Scientist: The target is a phage head-tail adaptor.

Target sequence: MNPGKRDKRIIIEHKIAERRDEEGNTIPAGWEIFSKAWAKVETPVGSGFNSEVFKGNAEFVIRLINFTIPYRKGVHSDMRVQYRGKLFEIKSVIDIDEKHKDMCLICEERSNWQN

Starting minibinder: MLYVLKFGLLAAKIEAAYYATKDEKKKAELKELTPQADEKFIEVRRLARRGFYKTSKANYKKYSKIFKEALKKIQ

This is the structural model for those sequences.
């Protein structure tokens, strides 16, 4: 993989259930950093894919964005990506060529987030 | 926990150095160092947030020295 094309930083977060520390104190549920990575950021744009079939919805509710990163064990679609102050839902996790070297996170931007 | 904040600032300093550096060789070295520092910072932070304070602090002391020296060598 050409490292020069992976020049953006992303944070992958996962949700952690409530738990207790060594001293018995409650640690509340919440989002935690799972991994941070150099990413190649691509907007999946293709003339055939943005075809006339979909031009009836002027709101453009869904904005897909792809993050290609070095392979990270344990990244799942119930996690989220933080990039440039925005939060993205992970729609799909693809192990490129199933080689455990590179992976692609197919994501959708969300402006509000539920617990 | 002040040490977790200090390590986060160290990791951020390494990443900031990458963006600021124009020298291609130094920039490549910083790009390689950045995820290494992030990984250890996240490990230390995770241990502290999960309540494993003694292990977290011990790892901080070991790792922060390594990354401070590595950054200094590059700069």
């Amino acid at each position: 993989m050409n490292p020069g094309k992976r020049d953006k930083r992303i944070i992958i977060e996962h949700k952690i259930a409530e738990r207790r520390d060594e001293e018995g104190n409650t640690i509340p549920a919440g989002w935690e950093i799972f991994s941070k990575a150099w990413a190649k950021v691509e907007t999946p744009v293709g003339s055939g894919f943005n075809s006339e079939v979909f031009k009836g919805n002027a709101e453009f509710v869904i904005r897909l964005i792809n993050f290609t990163i070095p392979y990270r064990k344990g990244v799942h679609s119930d996690m989220r990506v933080q990039y440039r102050g925005k939060l993205f839902e992970i729609k799909s996790v693809i192990d490129i060529d199933e080689k455990h070297k590179d992976m692609c996170l197919i994501c959708e931007e969300r402006s509000n987030w539920q617990n | 926990m002040l040490y977790v904040l200090k390590f986060g600032l160290l990791a951020a300093k390494i990443e900031a150095a990458y963006y600021a550096t124009k020298d291609e060789k130094k920039k490549a070295e910083l790009k390689e160092l950045t995820p290494q520092a992030d990984e250890k910072f996240i490990e230390v932070r995770r241990l502290a947030r999960r309540g494993f304070y003694k292990t977290s602090k011990a790892n901080y002391k070991k790792y922060s020295k390594i990354f401070k020296e590595a950054l200094k060598k590059i700069q």

Colleague: All structures and binding changes here are computed, and none is confirmed by measurement.

Scientist: The first candidate has arginine in place of Glu15, serine in place of Thr34 and threonine in place of Ile42. Glu15 forms salt bridges with target Arg9 and Lys36, Thr34 touches target Trp38, and Ile42 meets target Ile33 and Ser35. Does binding improve over our baseline, the starting design?

Colleague: No, predicted binding declines sharply, and no reliable pose emerges. Arginine may repel the positive target pair, but the edits' effects can't be separated.

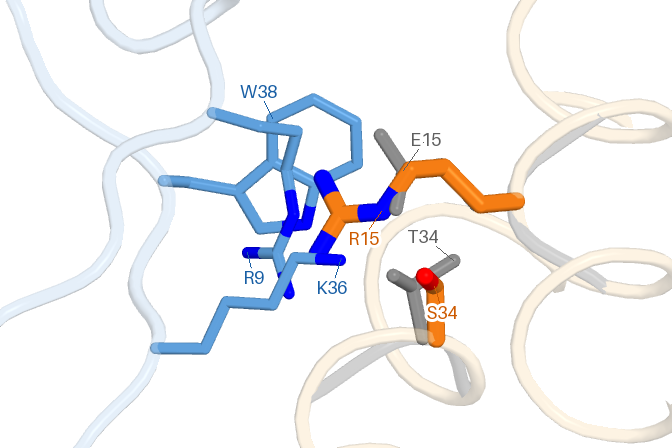
Arginine in place of Glu15 and serine in place of Thr34, overlaid on the baseline pose, with old side chains gray, new ones orange, and target Arg9, Lys36 and Trp38 blue. Throughout, dashed lines are the polar contacts of just the one model drawn; the description keeps to bonds found in a majority of the models.

Scientist: Binder Lys31, in helix 2, hydrogen-bonds to the backbone of target Arg6. It also rests against target Trp38 and bonds to it through its own backbone. Would binding be better or worse with glutamate in place of Lys31?

Colleague: Much worse, the prediction says, with no dependable pose. Glutamate probably can't supply the hydrogen for the bond to the target's backbone.

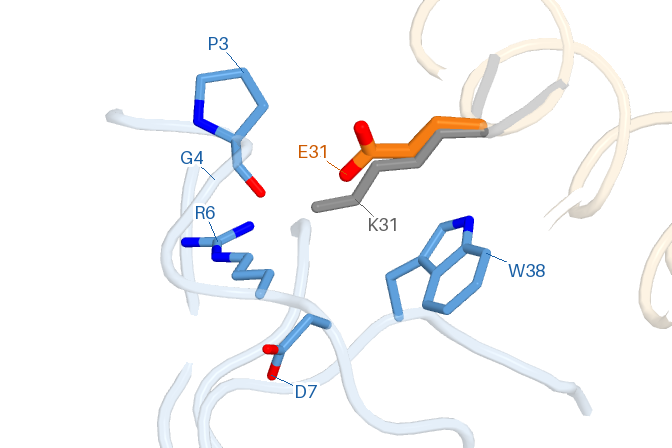
Glutamate in place of Lys31, overlaid on the baseline pose near target Arg6, Asp7 and Trp38.

Scientist: Hypothetically, would leucine in place of Lys31, beside those same target residues, make binding worse or better?

Colleague: Far worse, as modelled, and the binder's placement is uncertain. Leucine can't hydrogen-bond with its side chain, which suggests hydrophobic contact alone is insufficient here.

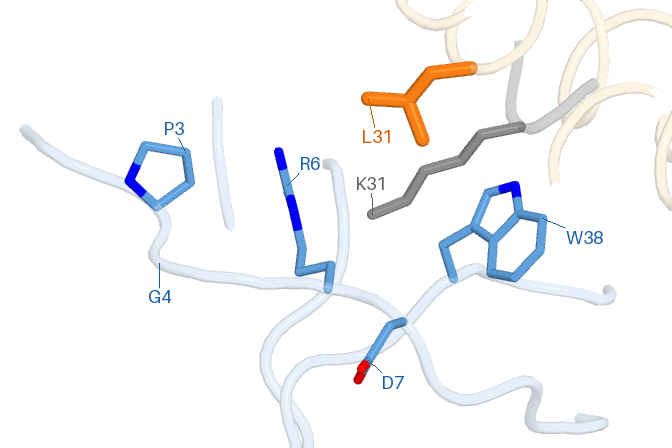
Leucine in place of Lys31, with target Arg6, Asp7 and Trp38.

Scientist: At that same spot, does histidine in place of Lys31 improve on the baseline?

Colleague: Yes, predicted binding improves, and this becomes the baseline. His31 keeps both hydrogen bonds and the contact with target Trp38. Its ring may offer a hydrogen-bond donor with less flexibility than lysine.

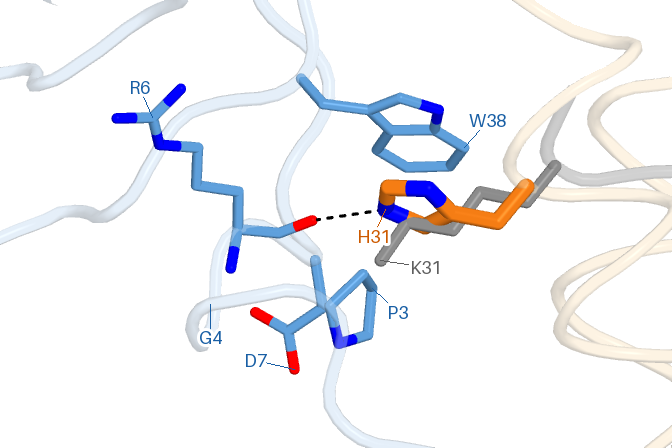
Histidine in place of Lys31, with target Arg6, Asp7 and Trp38.

Scientist: Binder Thr34, in helix 2, now lies against target Arg9 and Trp38. Is binding better or worse with tryptophan in place of Thr34?

Colleague: Much worse, by the computation. The binder adopts another pose, where Trp34 only grazes target Gly46. The large ring probably doesn't fit the original site.

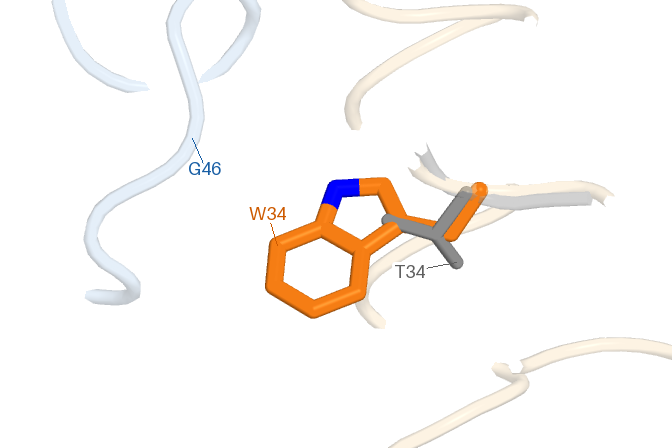
Tryptophan in place of Thr34, with the binders superimposed near target Gly46.

Scientist: Binder Arg45, further along helix 2, only brushes target Glu32 and Ile33. Would tyrosine in place of Arg45 weaken or strengthen binding?

Colleague: It is predicted to strengthen it, so the edit stays. Tyr45 settles against target Ile33, whose hydrophobic side chain likely suits a ring. Binder Tyr19 also gains a hydrogen bond to the backbone of target Arg9.

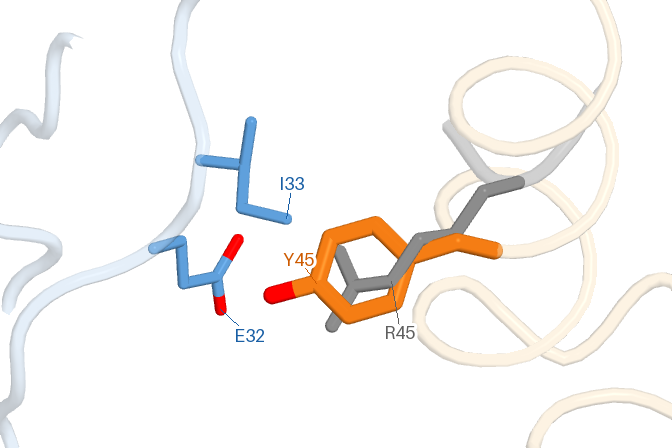
Tyrosine in place of Arg45, with target Glu32 and Ile33.

Scientist: Next come glutamate in place of Gly8 in helix 1, lysine in place of Thr34, and histidine in place of Gly51 in a loop. Only Thr34 has steady contacts, with target Arg9 and Trp38. Does binding improve?

Colleague: Yes, modelled binding improves, and all three join the baseline. His51 hydrogen-bonds to target Asp21 and touches target Ile27. Lys34 keeps threonine's contacts despite the nearby positive charge of target Arg9, while Glu8 makes no lasting contact. Binder Tyr19 shifts its bond to the backbone of target Asp7, and binder Glu15 loses its salt bridge with target Lys36. The loop contact may explain the gain, but no edit is isolated.

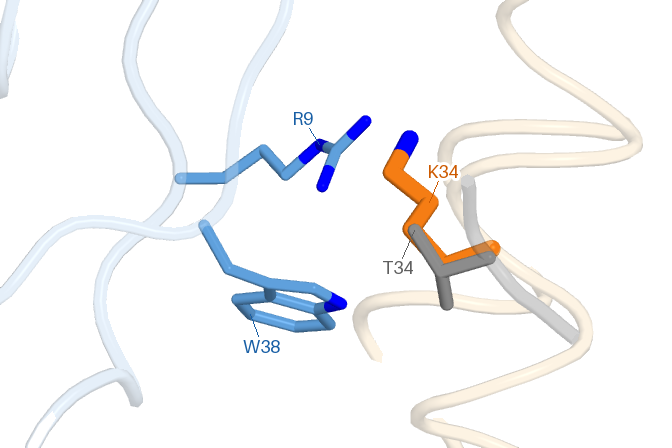
Lysine in place of Thr34, with target Arg9 and Trp38.

Scientist: Consider arginine in place of His31, lysine in place of Arg49 and asparagine in place of Arg50. His31 holds target Arg6 and Trp38. Both arginines form salt bridges with target Glu32, and Arg50 sits near target Arg19. Better or worse?

Colleague: Neither, predicted binding is similar, so the baseline stands. Arg31 keeps histidine's contacts. Lys49 still touches target Glu32, but both salt bridges disappear. Asn50 replaces a like-charge pairing with a hydrogen bond to target Arg19, which may compensate.

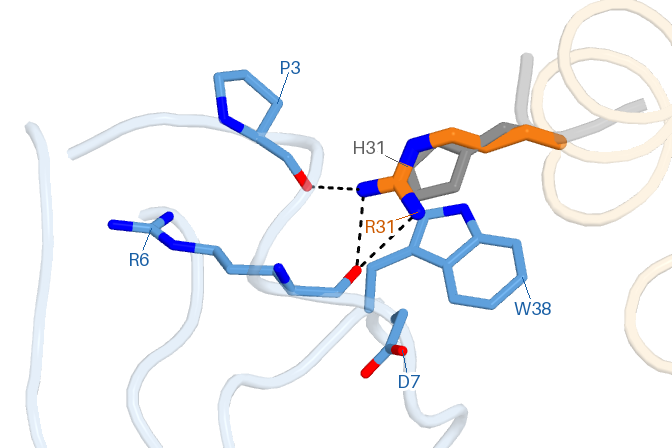
Arginine in place of His31, with target Arg6, Asp7 and Trp38.

Scientist: Suppose we have aspartate in place of Tyr19, tyrosine in place of His31 and tyrosine in place of Asp38. On the target, Tyr19 bonds to Asp7, His31 holds Arg6 and Trp38, and Asp38 forms salt bridges with Arg9 and Lys36. Would binding get worse or better?

Colleague: Far worse, in the prediction, with no trustworthy pose. Losing the charge that pairs with two positive target residues is a plausible cause, though any of the edits could contribute.

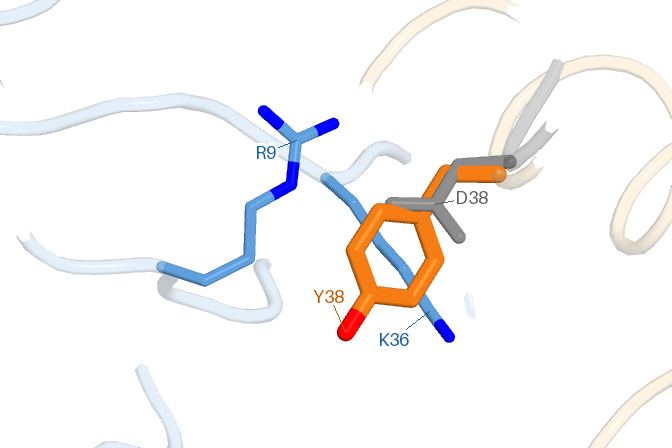
Tyrosine in place of Asp38, overlaid on the baseline pose near target Arg9 and Lys36.

Scientist: Binder Tyr18, in helix 1, leans on target Asp7 and Trp38. Does leucine in place of Tyr18 improve binding?

Colleague: No, computed binding falls steeply, and no clear pose emerges. Leucine probably can't reproduce the broad aromatic contact with the target's tryptophan.

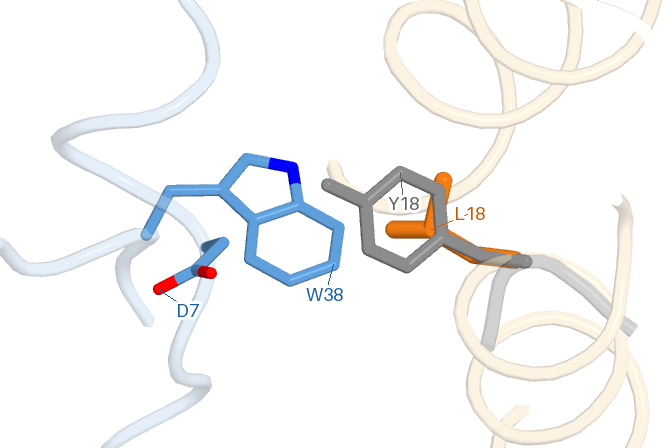
Leucine in place of Tyr18, overlaid on the baseline pose near target Asp7 and Trp38.

Scientist: Binder Lys34 touches target Trp38 and the like-charged Arg9. Would binding be better or worse with tyrosine in place of Lys34?

Colleague: Much worse, as predicted. Tyr34 instead meets target Pro70 and bonds to the backbone of target Tyr71, while binder His31 loses both hydrogen bonds. As with tryptophan, a bulky ring seems not to fit the original site.

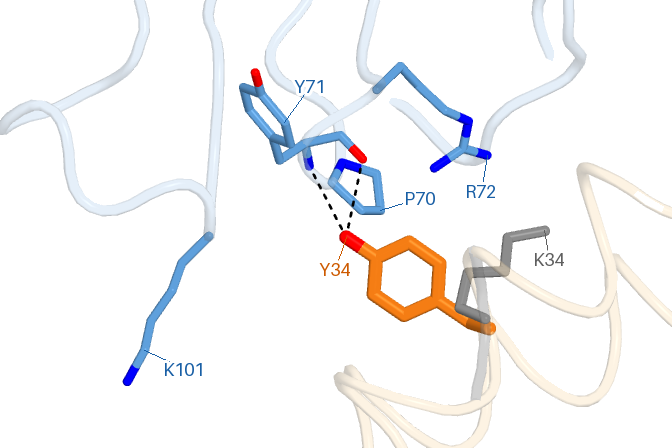
Tyrosine in place of Lys34, with the binders superimposed near target Pro70 and Tyr71.

Scientist: Binder His31 bonds to target Arg6 and Trp38. Would leucine in place of His31 make this baseline worse or better?

Colleague: Worse, according to the model. Leu31 retains the contacts with target Trp38 but loses the bond to the backbone of target Arg6, again suggesting that a side-chain donor matters.

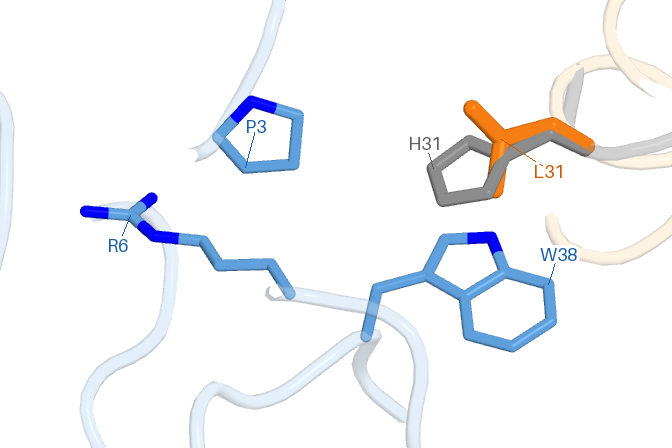
Leucine in place of His31, with target Pro3, Arg6 and Trp38.

Scientist: Binder Arg46, in helix 2, hydrogen-bonds to the backbone of target Phe34. Does glutamate in place of Arg46 improve on the baseline?

Colleague: No, expected binding drops greatly, and the pose is unresolved. Glutamate likely forfeits that bond and may also repel target Glu32.

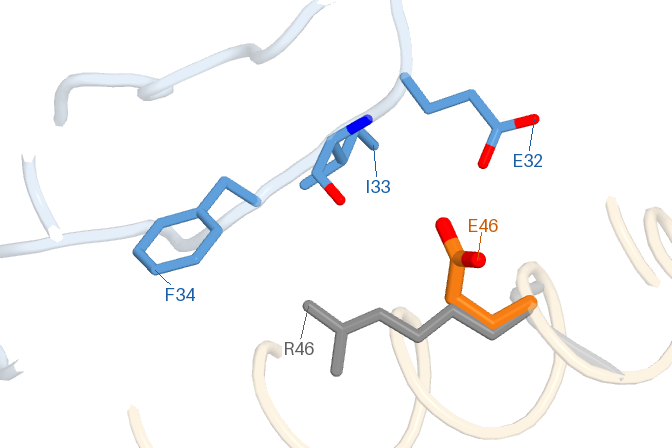
Glutamate in place of Arg46, overlaid on the baseline pose near target Glu32, Ile33 and Phe34.

Scientist: Binder Tyr45 now lies against target Glu32 and Ile33, and hydrogen-bonds to the latter's backbone. Is binding better or worse with phenylalanine in place of Tyr45?

Colleague: Far worse, the prediction says. Phe45 makes only glancing contact with target Glu32, and contacts shift elsewhere. The edit removes just the hydroxyl, so its hydrogen bond probably anchors the ring.

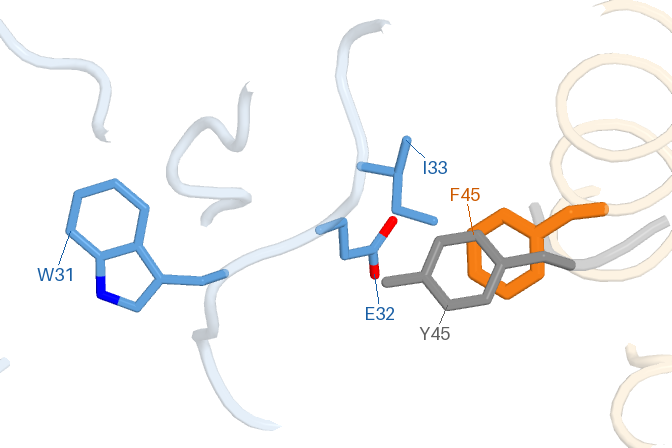
Phenylalanine in place of Tyr45, with target Trp31, Glu32 and Ile33.

Scientist: Binder His51 bonds to target Asp21 and touches target Ile27. Would tyrosine in place of His51 weaken or strengthen binding?

Colleague: Weaken it, as computed. Tyr51 rests against target Asn25 and Ile27 but lacks the bond to target Asp21. Its longer reach may put the donor out of position.

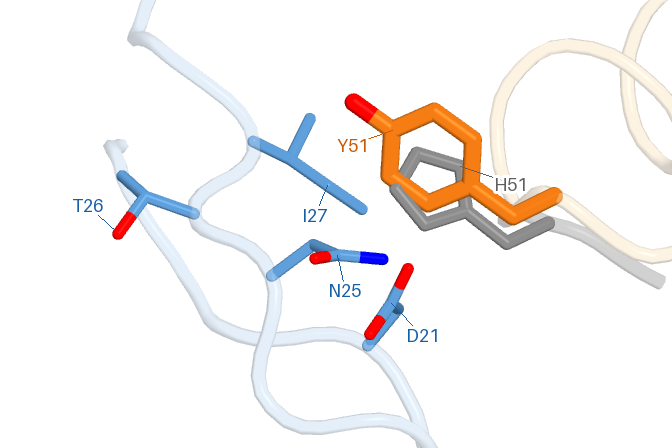
Tyrosine in place of His51, with target Asp21, Asn25 and Ile27.

Scientist: Binder Asp38, in helix 2, pairs with target Arg9 and Lys36. Does glutamate in place of Asp38 improve binding?

Colleague: No, predicted binding declines sharply, leaving no reliable pose. The charge is unchanged, so the extra carbon probably spoils the salt-bridge geometry.

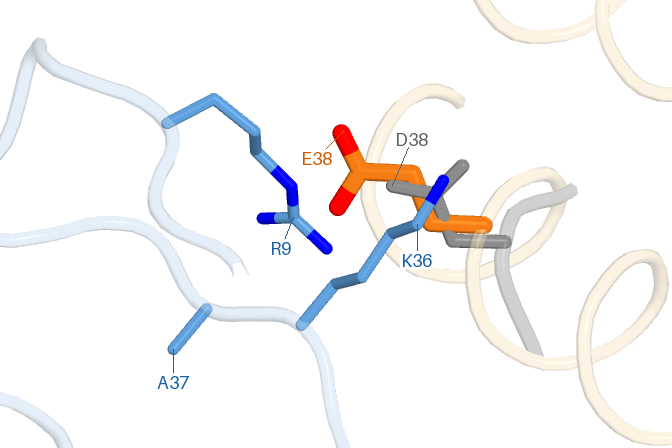
Glutamate in place of Asp38, overlaid on the baseline pose near target Arg9 and Lys36.

Scientist: Which design is best overall?

Colleague: The seventh candidate, predicted to bind far better than the start, with a confidently modelled interface. It carries glutamate in place of Gly8, histidine in place of Lys31, lysine in place of Thr34, tyrosine in place of Arg45 and histidine in place of Gly51.

Final sequence: MLYVLKFELLAAKIEAAYYATKDEKKKAELHELKPQADEKFIEVYRLARRHFYKTSKANYKKYSKIFKEALKKIQ

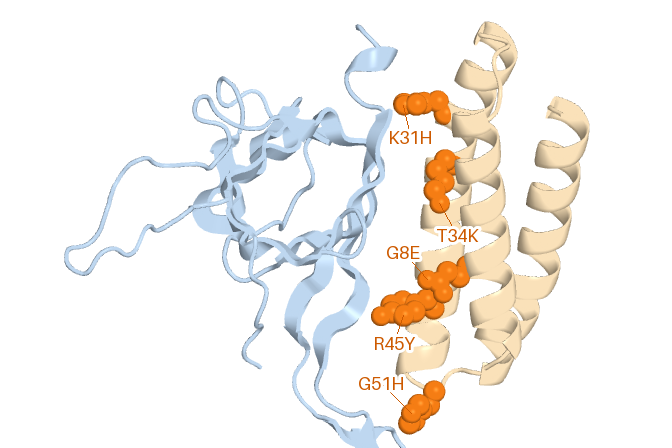
The whole final complex, with the target pale blue, the binder pale orange and side chains that differ from the start as orange spheres.

Scientist: What does this target want from a binder?

Colleague: The predictions favor a helix laid along the target's strands, combining close packing with hydrogen bonds to their backbone. Around target Trp38, they favor aromatic Tyr18 on the binder and a donor at position 31, such as histidine, that reaches the backbone of target Arg6. The binder's short, acidic Asp38 suits target Arg9 and Lys36. Further along, they favor binder Tyr45 and Arg46 bonding to the backbone of target Ile33 and Phe34, and binder His51 bonding to target Asp21.

On the binder, they disfavor bulky rings at 34, glutamate at 31 or 46, leucine at 18 or 31, and tyrosine at 51. Even conservative edits, such as lengthening Asp38 or removing the hydroxyl of Tyr45, are predicted to be very costly.